Researcher: The surface this nanobody covers is a helix and neighbouring strand of a stress-response A/B barrel domain-containing protein.

The target is: MVHHVVLFKLKPEVTPARIEEMMMNTRMQLLKIPEVLSIKCGKRIDPELPWPFFIAIDFESMDKFEIFREDPIQVKFMEEVIKPNTADSLSLDFEMDPGKDVRFS

The starting binder is: QVQLQESGGGLVQAGGSLRLSCAASAALPSDVFMGWYRQAPGKERAAAAAASGGGSTWAADSVKGRFTISRDNAKNTVYLQMNSLKPEDTAVYYCAALLEGPYSRIYWGQGTQVTVSS

What meets what?

Modeller: Every structure and outcome here is computed, with no binding measurements involved. Numbering runs sequentially along each chain, not by an antibody scheme. The target helix presents greasy M24, M28 and L31 among charged E21, R27 and K32. The binder covers it with its CDR loops and framework, while CDR3 also reaches the target strand at L37 to I39.

Researcher: Take F33I+A51W+L98V. Binder F33 in CDR1 lies against target M24 and R27, A51 in CDR2 grazes M24, and L98 in CDR3 meets R27, M28 and L31. Is this variant predicted to bind worse than the start, our reference?

Modeller: Yes, worse. I33 keeps the same partners, W51 finds no lasting one, V98 only skims the helix, and binder W58 loses target M28. Valine may be too short, though the swaps aren't separated.

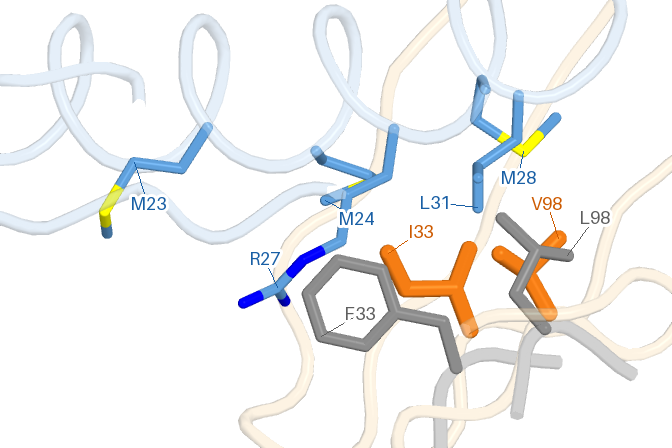
F33I and L98V near target M24, R27, M28 and L31, with old side chains gray, new ones orange and target residues blue. Here and below, any dashes link polar atoms that lie close in one sampled model; a bond that most other predictions lack is treated as absent in the text.

Researcher: In W58N+L98Y+Y103M, binder W58 starts across target E21, M24, N25 and M28, L98 on the helix, and Y103 on L37. The predicted effect, briefly?

Modeller: Strongly negative. No reliable pose emerges. Losing tryptophan's broad cover of the helix is one plausible cause.

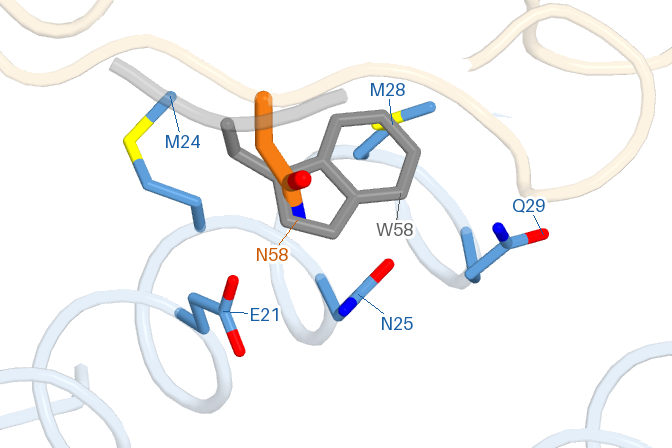
W58N beside target E21, M24, N25 and M28.

Researcher: S52V changes a CDR2 serine that brushes target M24. Is it a poorer binder in the predictions?

Modeller: Yes, much poorer, with no dependable placement. So faint an original contact doesn't explain the drop.

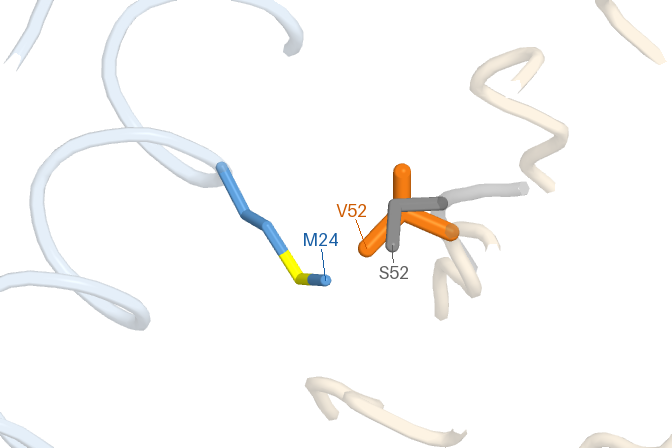
S52V beside target M24.

Researcher: F33N removes the ring lying on target M24 and R27. How does it compare?

Modeller: It is predicted to bind better and becomes the reference. N33 keeps target M24 but releases R27, and binder A50 gains M24. Perhaps the smaller side chain lets the helix settle toward CDR2.

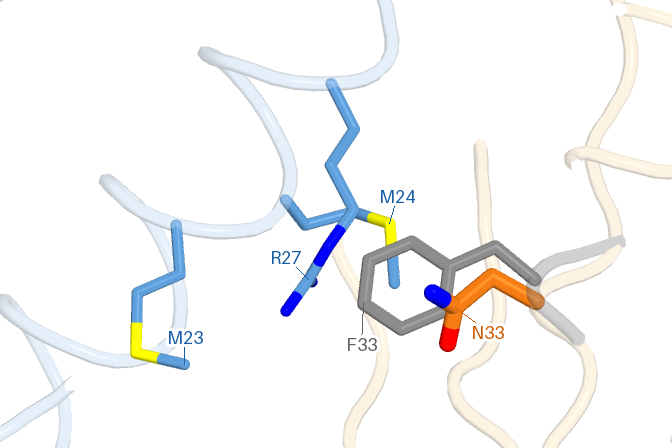
F33N near target M23, M24 and R27.

Researcher: For G35W+L98F+I106L, binder G35 skims target M28, L98 sits on the helix, and I106 in CDR3 meets L31 and K32. True or false: predicted binding weakens.

Modeller: True, greatly, and the pose is uncertain. The added rings may crowd target M28.

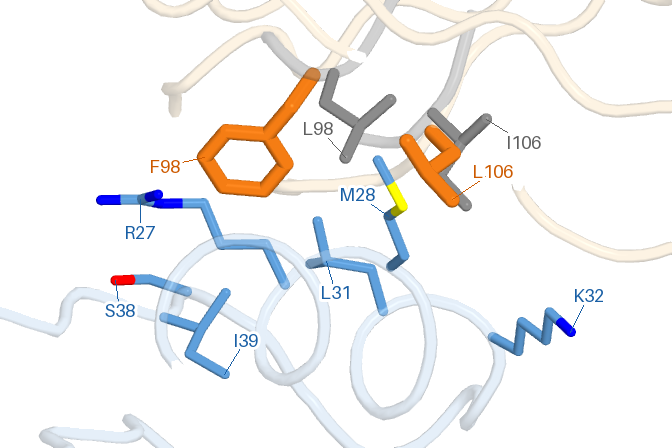
L98F and I106L near target R27, M28, L31 and K32.

Researcher: Consider P102L+S104G+I106V. Binder P102 grazes target S38 and D101, S104 touches S38 and hydrogen-bonds to the L37 and I39 backbones, and I106 covers L31 and K32. Does expected affinity go up or down?

Modeller: Far down, without a convincing pose. Glycine removes the hydroxyl, and together with losing proline may loosen the loop along the strand.

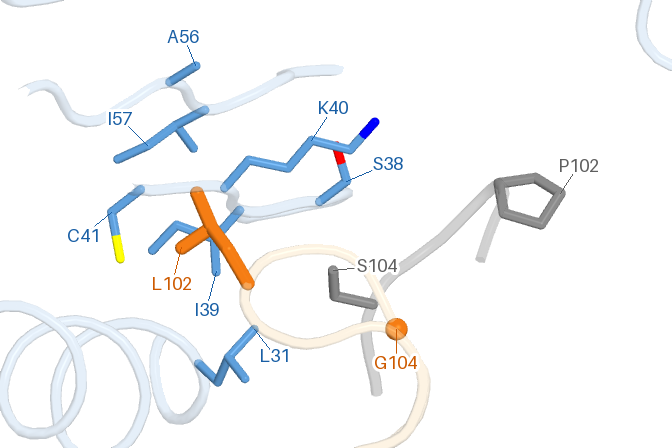
S104G and P102L laid onto the earlier pose, near target L31, S38 and I39.

Researcher: In N33F+L98V+E100D, binder N33 starts on target M24, L98 on R27, M28 and L31, and E100 just reaches R27 and I39. Is modelled binding worse?

Modeller: Yes, far worse. F33 regains target R27, D100 forms a salt bridge with it, and binder S104 gains L31. But V98 hardly reaches the helix, and binder I106 loses target K32. The charge pair seemingly cannot offset looser packing.

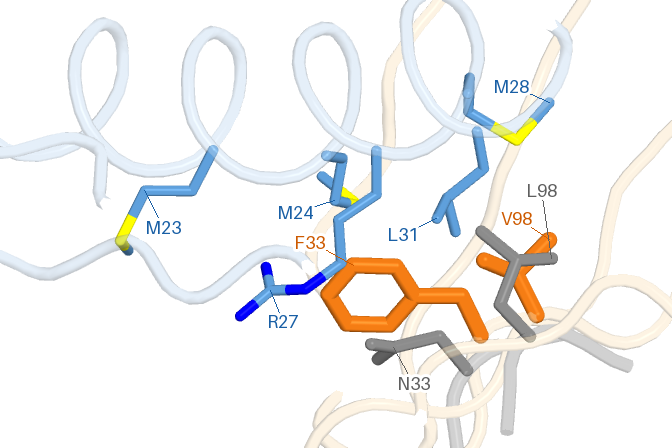
L98V and N33F near target M24, R27, M28 and L31.

Researcher: N33G+L98I+Y103N alters residues resting on target M24, the helix around M28, and L37, respectively. What's the computed effect?

Modeller: Strongly negative. G33 disengages, I98 misses target L31, and N103 only brushes L37. Binder A50 loses target M24 and I106 loses K32, although E100 gains R27 and G101 bonds to the I39 backbone. Reduced hydrophobic cover probably dominates.

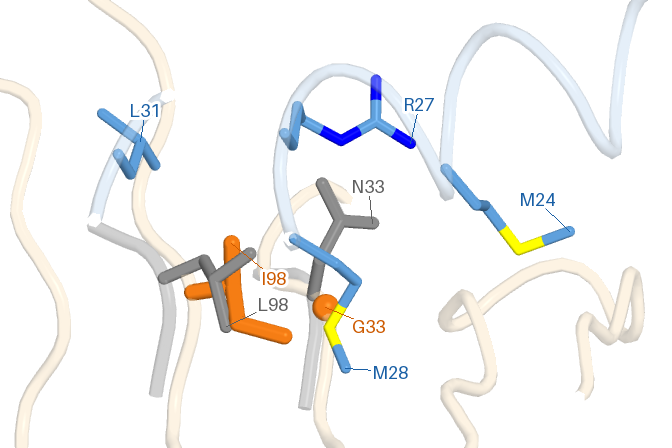
L98I and N33G near target M24, R27, M28 and L31.

Researcher: With A50Q+P102A+S104T, binder A50 starts against target M24 and M28, P102 near S38, and S104 bonded to the strand. Is this a poorer predicted binder?

Modeller: Yes, far poorer, and it cannot be placed reliably. Glutamine may not fit against the methionines, or threonine's branch may disturb the strand pairing.

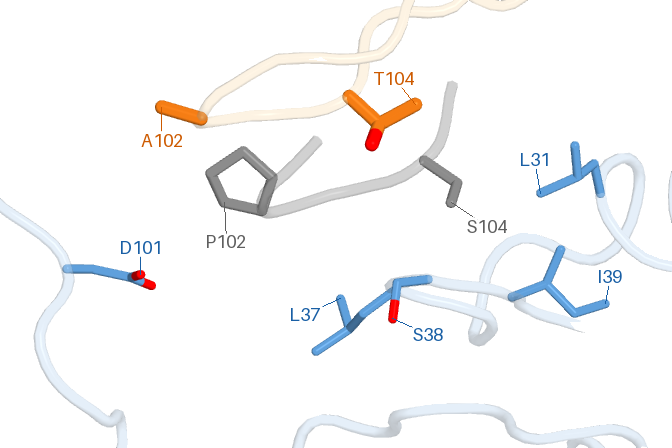
S104T and P102A laid onto the earlier pose, near target L37, S38 and I39.

Researcher: In N33F+S56H+L98T, binder N33 touches target M24, S56 in CDR2 grazes E20, and L98 spans R27, M28 and L31. How does predicted binding compare?

Modeller: Much worse than the reference. F33 spreads along the helix and H56 meets target E20, but T98 keeps only L31, and binder A50 loses M24. Small, polar threonine likely suits this greasy patch poorly.

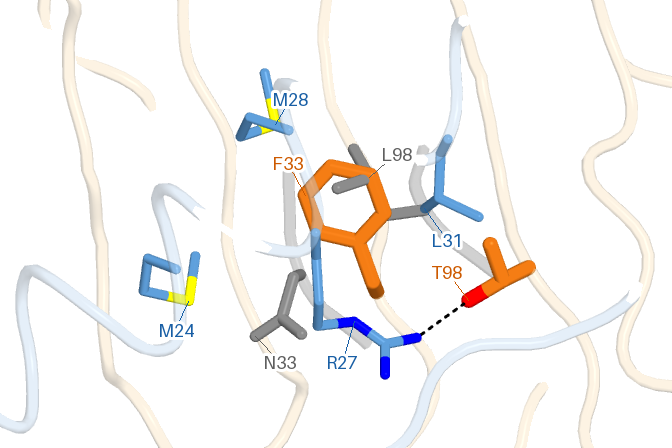
N33F and L98T near target M24, R27, M28 and L31.

Researcher: For N33Y+L99G+P102F, binder N33 touches target M24, L99 has no stable partner, and P102 skims S38 and D101. True or false: modelled binding declines.

Modeller: False; it improves, making this the reference. Y33 covers target M24 and R27, G99 brushes R27 and L31, and F102 grazes S38, while binder A50 loses M24. Glycine might let CDR3 settle differently, but no swap can take sole credit.

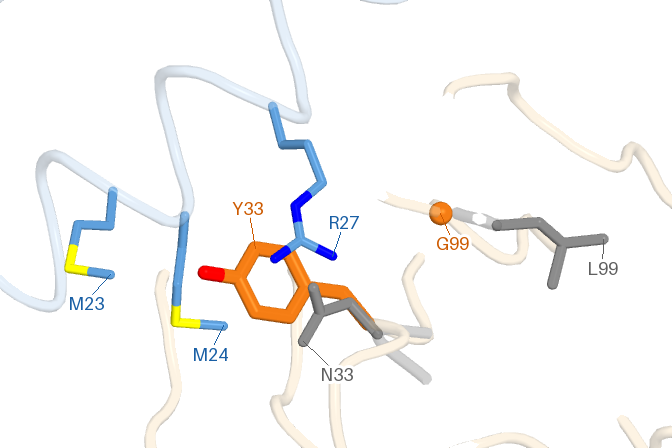
N33Y and L99G near target M23, M24 and R27.

Researcher: Take L28I+E100D+Y103P. In this reference, binder L28 and Y103 lack steady contacts, while E100 salt-bridges target R27, touches K40 and bonds to the C41 backbone. Is predicted affinity pushed up or down?

Modeller: Up, and this becomes the reference. I28 stays clear, D100 barely reaches the target, and binder L98 loses target L31. However, P103 rests on target L37, and binder F102 gains L37 and S38. Proline may brace the loop against the strand, though its effect isn't isolated.

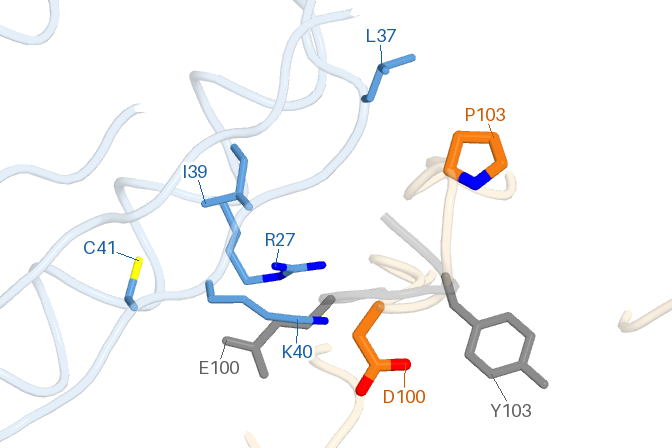
E100D and Y103P near target R27, L37, K40 and C41.

Researcher: In W58N+G99D+F102Y, binder W58 spans the helix, G99's backbone bonds to target R27, and F102 lies on M1, L37, S38 and D58. Is predicted binding worse?

Modeller: Yes, far worse. N58 gives up target N25 and M28, and D99 loses the R27 bond. Y102 leaves L37 but hydrogen-bonds to target D58, and binder D100 salt-bridges R27. Those polar gains apparently cannot replace the lost packing and backbone bond.

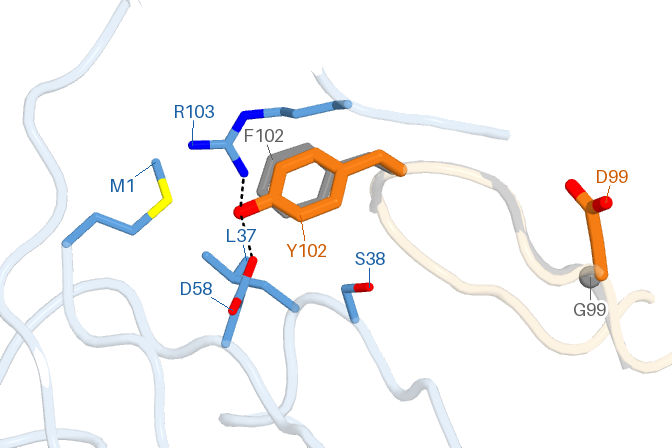
F102Y and G99D with target M1, L37, S38, D58 and R103.

Researcher: For A51R+S56K+F102I, binder A51 grazes target M24, S56 rests against it, and F102 covers the patch around L37. The predicted effect?

Modeller: Negative. R51 and K56 only brush the helix, and I102 merely skims target L37 and S38. A flat ring probably covers those strands better than a branched chain.

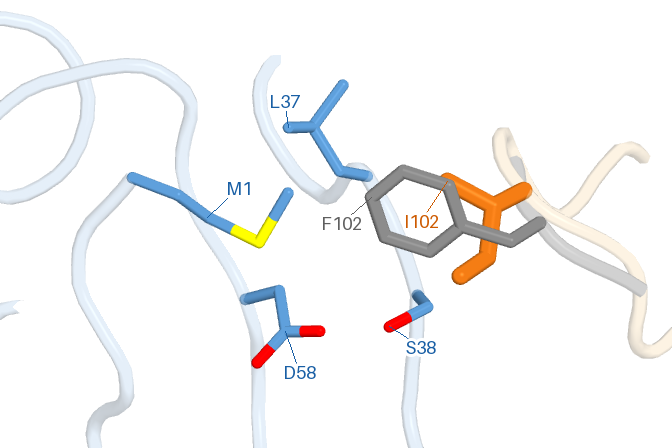
F102I near target M1, L37, S38 and D58.

Researcher: With Y33F+F102G+S104D, binder Y33 starts on target M24 and R27, F102 on the strands, and S104 backbone-paired with L37. Is it expected to be a poorer binder?

Modeller: Yes, poorer. F33 keeps the same partners, but G102 takes over the L37 pairing and D104 disengages. Binder D100 and R105 bond to the target backbone, while P103 loses target L37 and I106 loses K32. CDR3 appears to slip into a less favorable register.

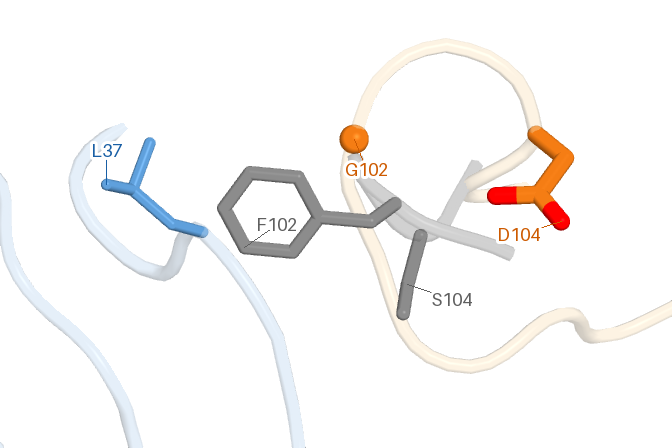
F102G and S104D near target L37, with the old binder laid onto the new pose.

Researcher: In Y33I+G35L+I106Q, binder Y33 meets target M24 and R27, G35 skims M28, and I106 covers L31 and K32. How does it compare?

Modeller: Predicted binding is far worse, with no trustworthy pose. Leucine may crowd the space glycine leaves, and polar glutamine may suit target L31 poorly.

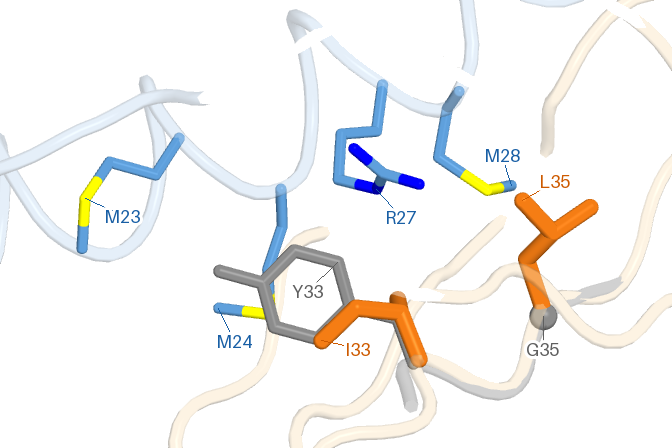
Y33I and G35L laid onto the earlier pose, near target M24, R27 and M28.

Researcher: Y33N+S56D+F102Y changes binder Y33 and S56, both on target M24, and F102 on the strands. True or false: computed binding suffers.

Modeller: True, severely. Without a reliable pose, contacts can't explain it. One possibility is repulsion between binder D56 and target E20 and E21.

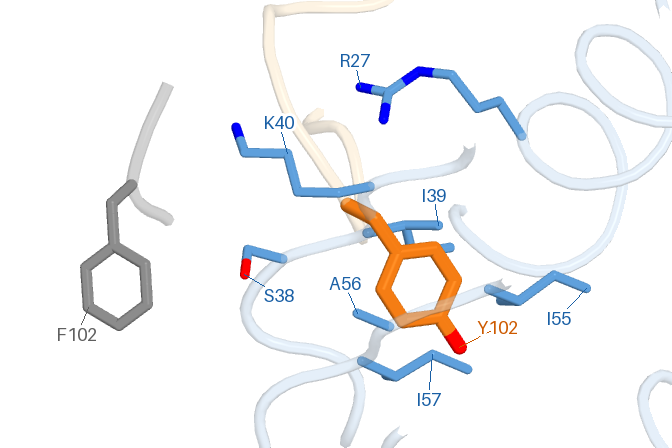
F102Y laid onto the earlier pose, near target S38, I39 and K40.

Researcher: G101T replaces a CDR3 glycine that just reaches target S38. Does expected affinity rise or fall?

Modeller: Neither, it seems, so the reference stays. T101 has no lasting partner, binder Y33 gains target M23, and binder P103 loses L37. These shifts may cancel out.

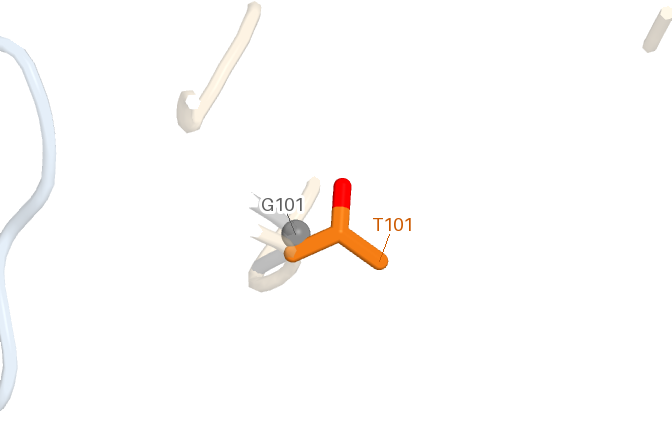
G101T, with no target residue close enough to draw.

Researcher: For A51V+T57L+I106L, binder A51 grazes target M24, T57 skims E21 and M24, and I106 covers L31 and K32. Is predicted binding worse?

Modeller: Yes, worse. The swapped residues keep their partners. Binder S56 gains target E20 and L98 gains L31, while A50 loses M24. The contacts offer no clear explanation.

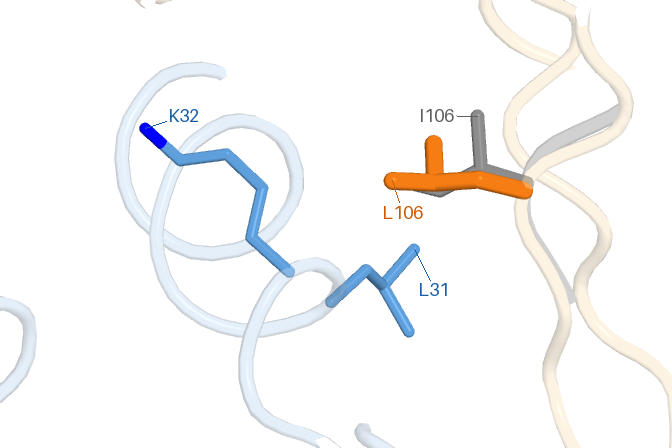
I106L beside target L31 and K32.

Researcher: Which design comes out best overall?

Modeller: The one carrying L28I+F33Y+L99G+E100D+P102F+Y103P relative to the start. It is predicted to bind far better, with a confidently modelled interface.

Its sequence is: QVQLQESGGGLVQAGGSLRLSCAASAAIPSDVYMGWYRQAPGKERAAAAAASGGGSTWAADSVKGRFTISRDNAKNTVYLQMNSLKPEDTAVYYCAALGDGFPSRIYWGQGTQVTVSS

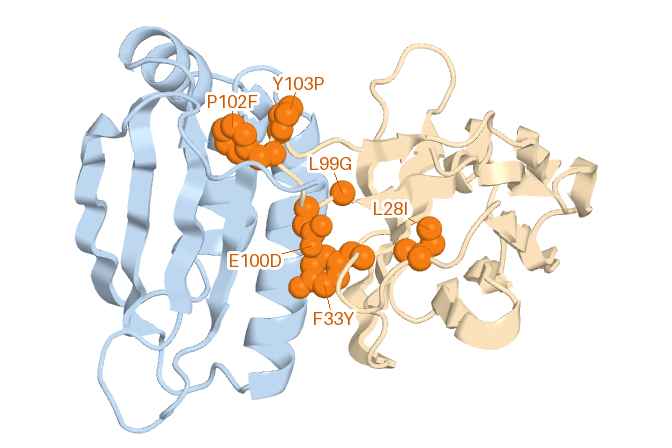
The final complex, target pale blue and binder pale orange, with side chains that differ from the start as orange spheres.

Researcher: What does this target want from a binder?

Modeller: The predictions favor hydrophobic cover of the helix: binder W58 across target M24 and M28, L98 against R27 and M28, and I106 on L31 and K32. Every variant replacing any of these fares worse, though always alongside other swaps. Binder framework residues Y37 and R45 add hydrogen bonds to target M28 and K32. Binder position 33 is less settled: asparagine beats phenylalanine alone, yet tyrosine serves in the best design.

In CDR3, they favor G99 bonding to target R27, a phenyl ring at 102 and proline at 103 over target L37, and S104 pairing with its backbone. They favor keeping binder G35, A50 and S52 small, and argue against shortening L98 or trading hydrophobic packing for a salt bridge to target R27.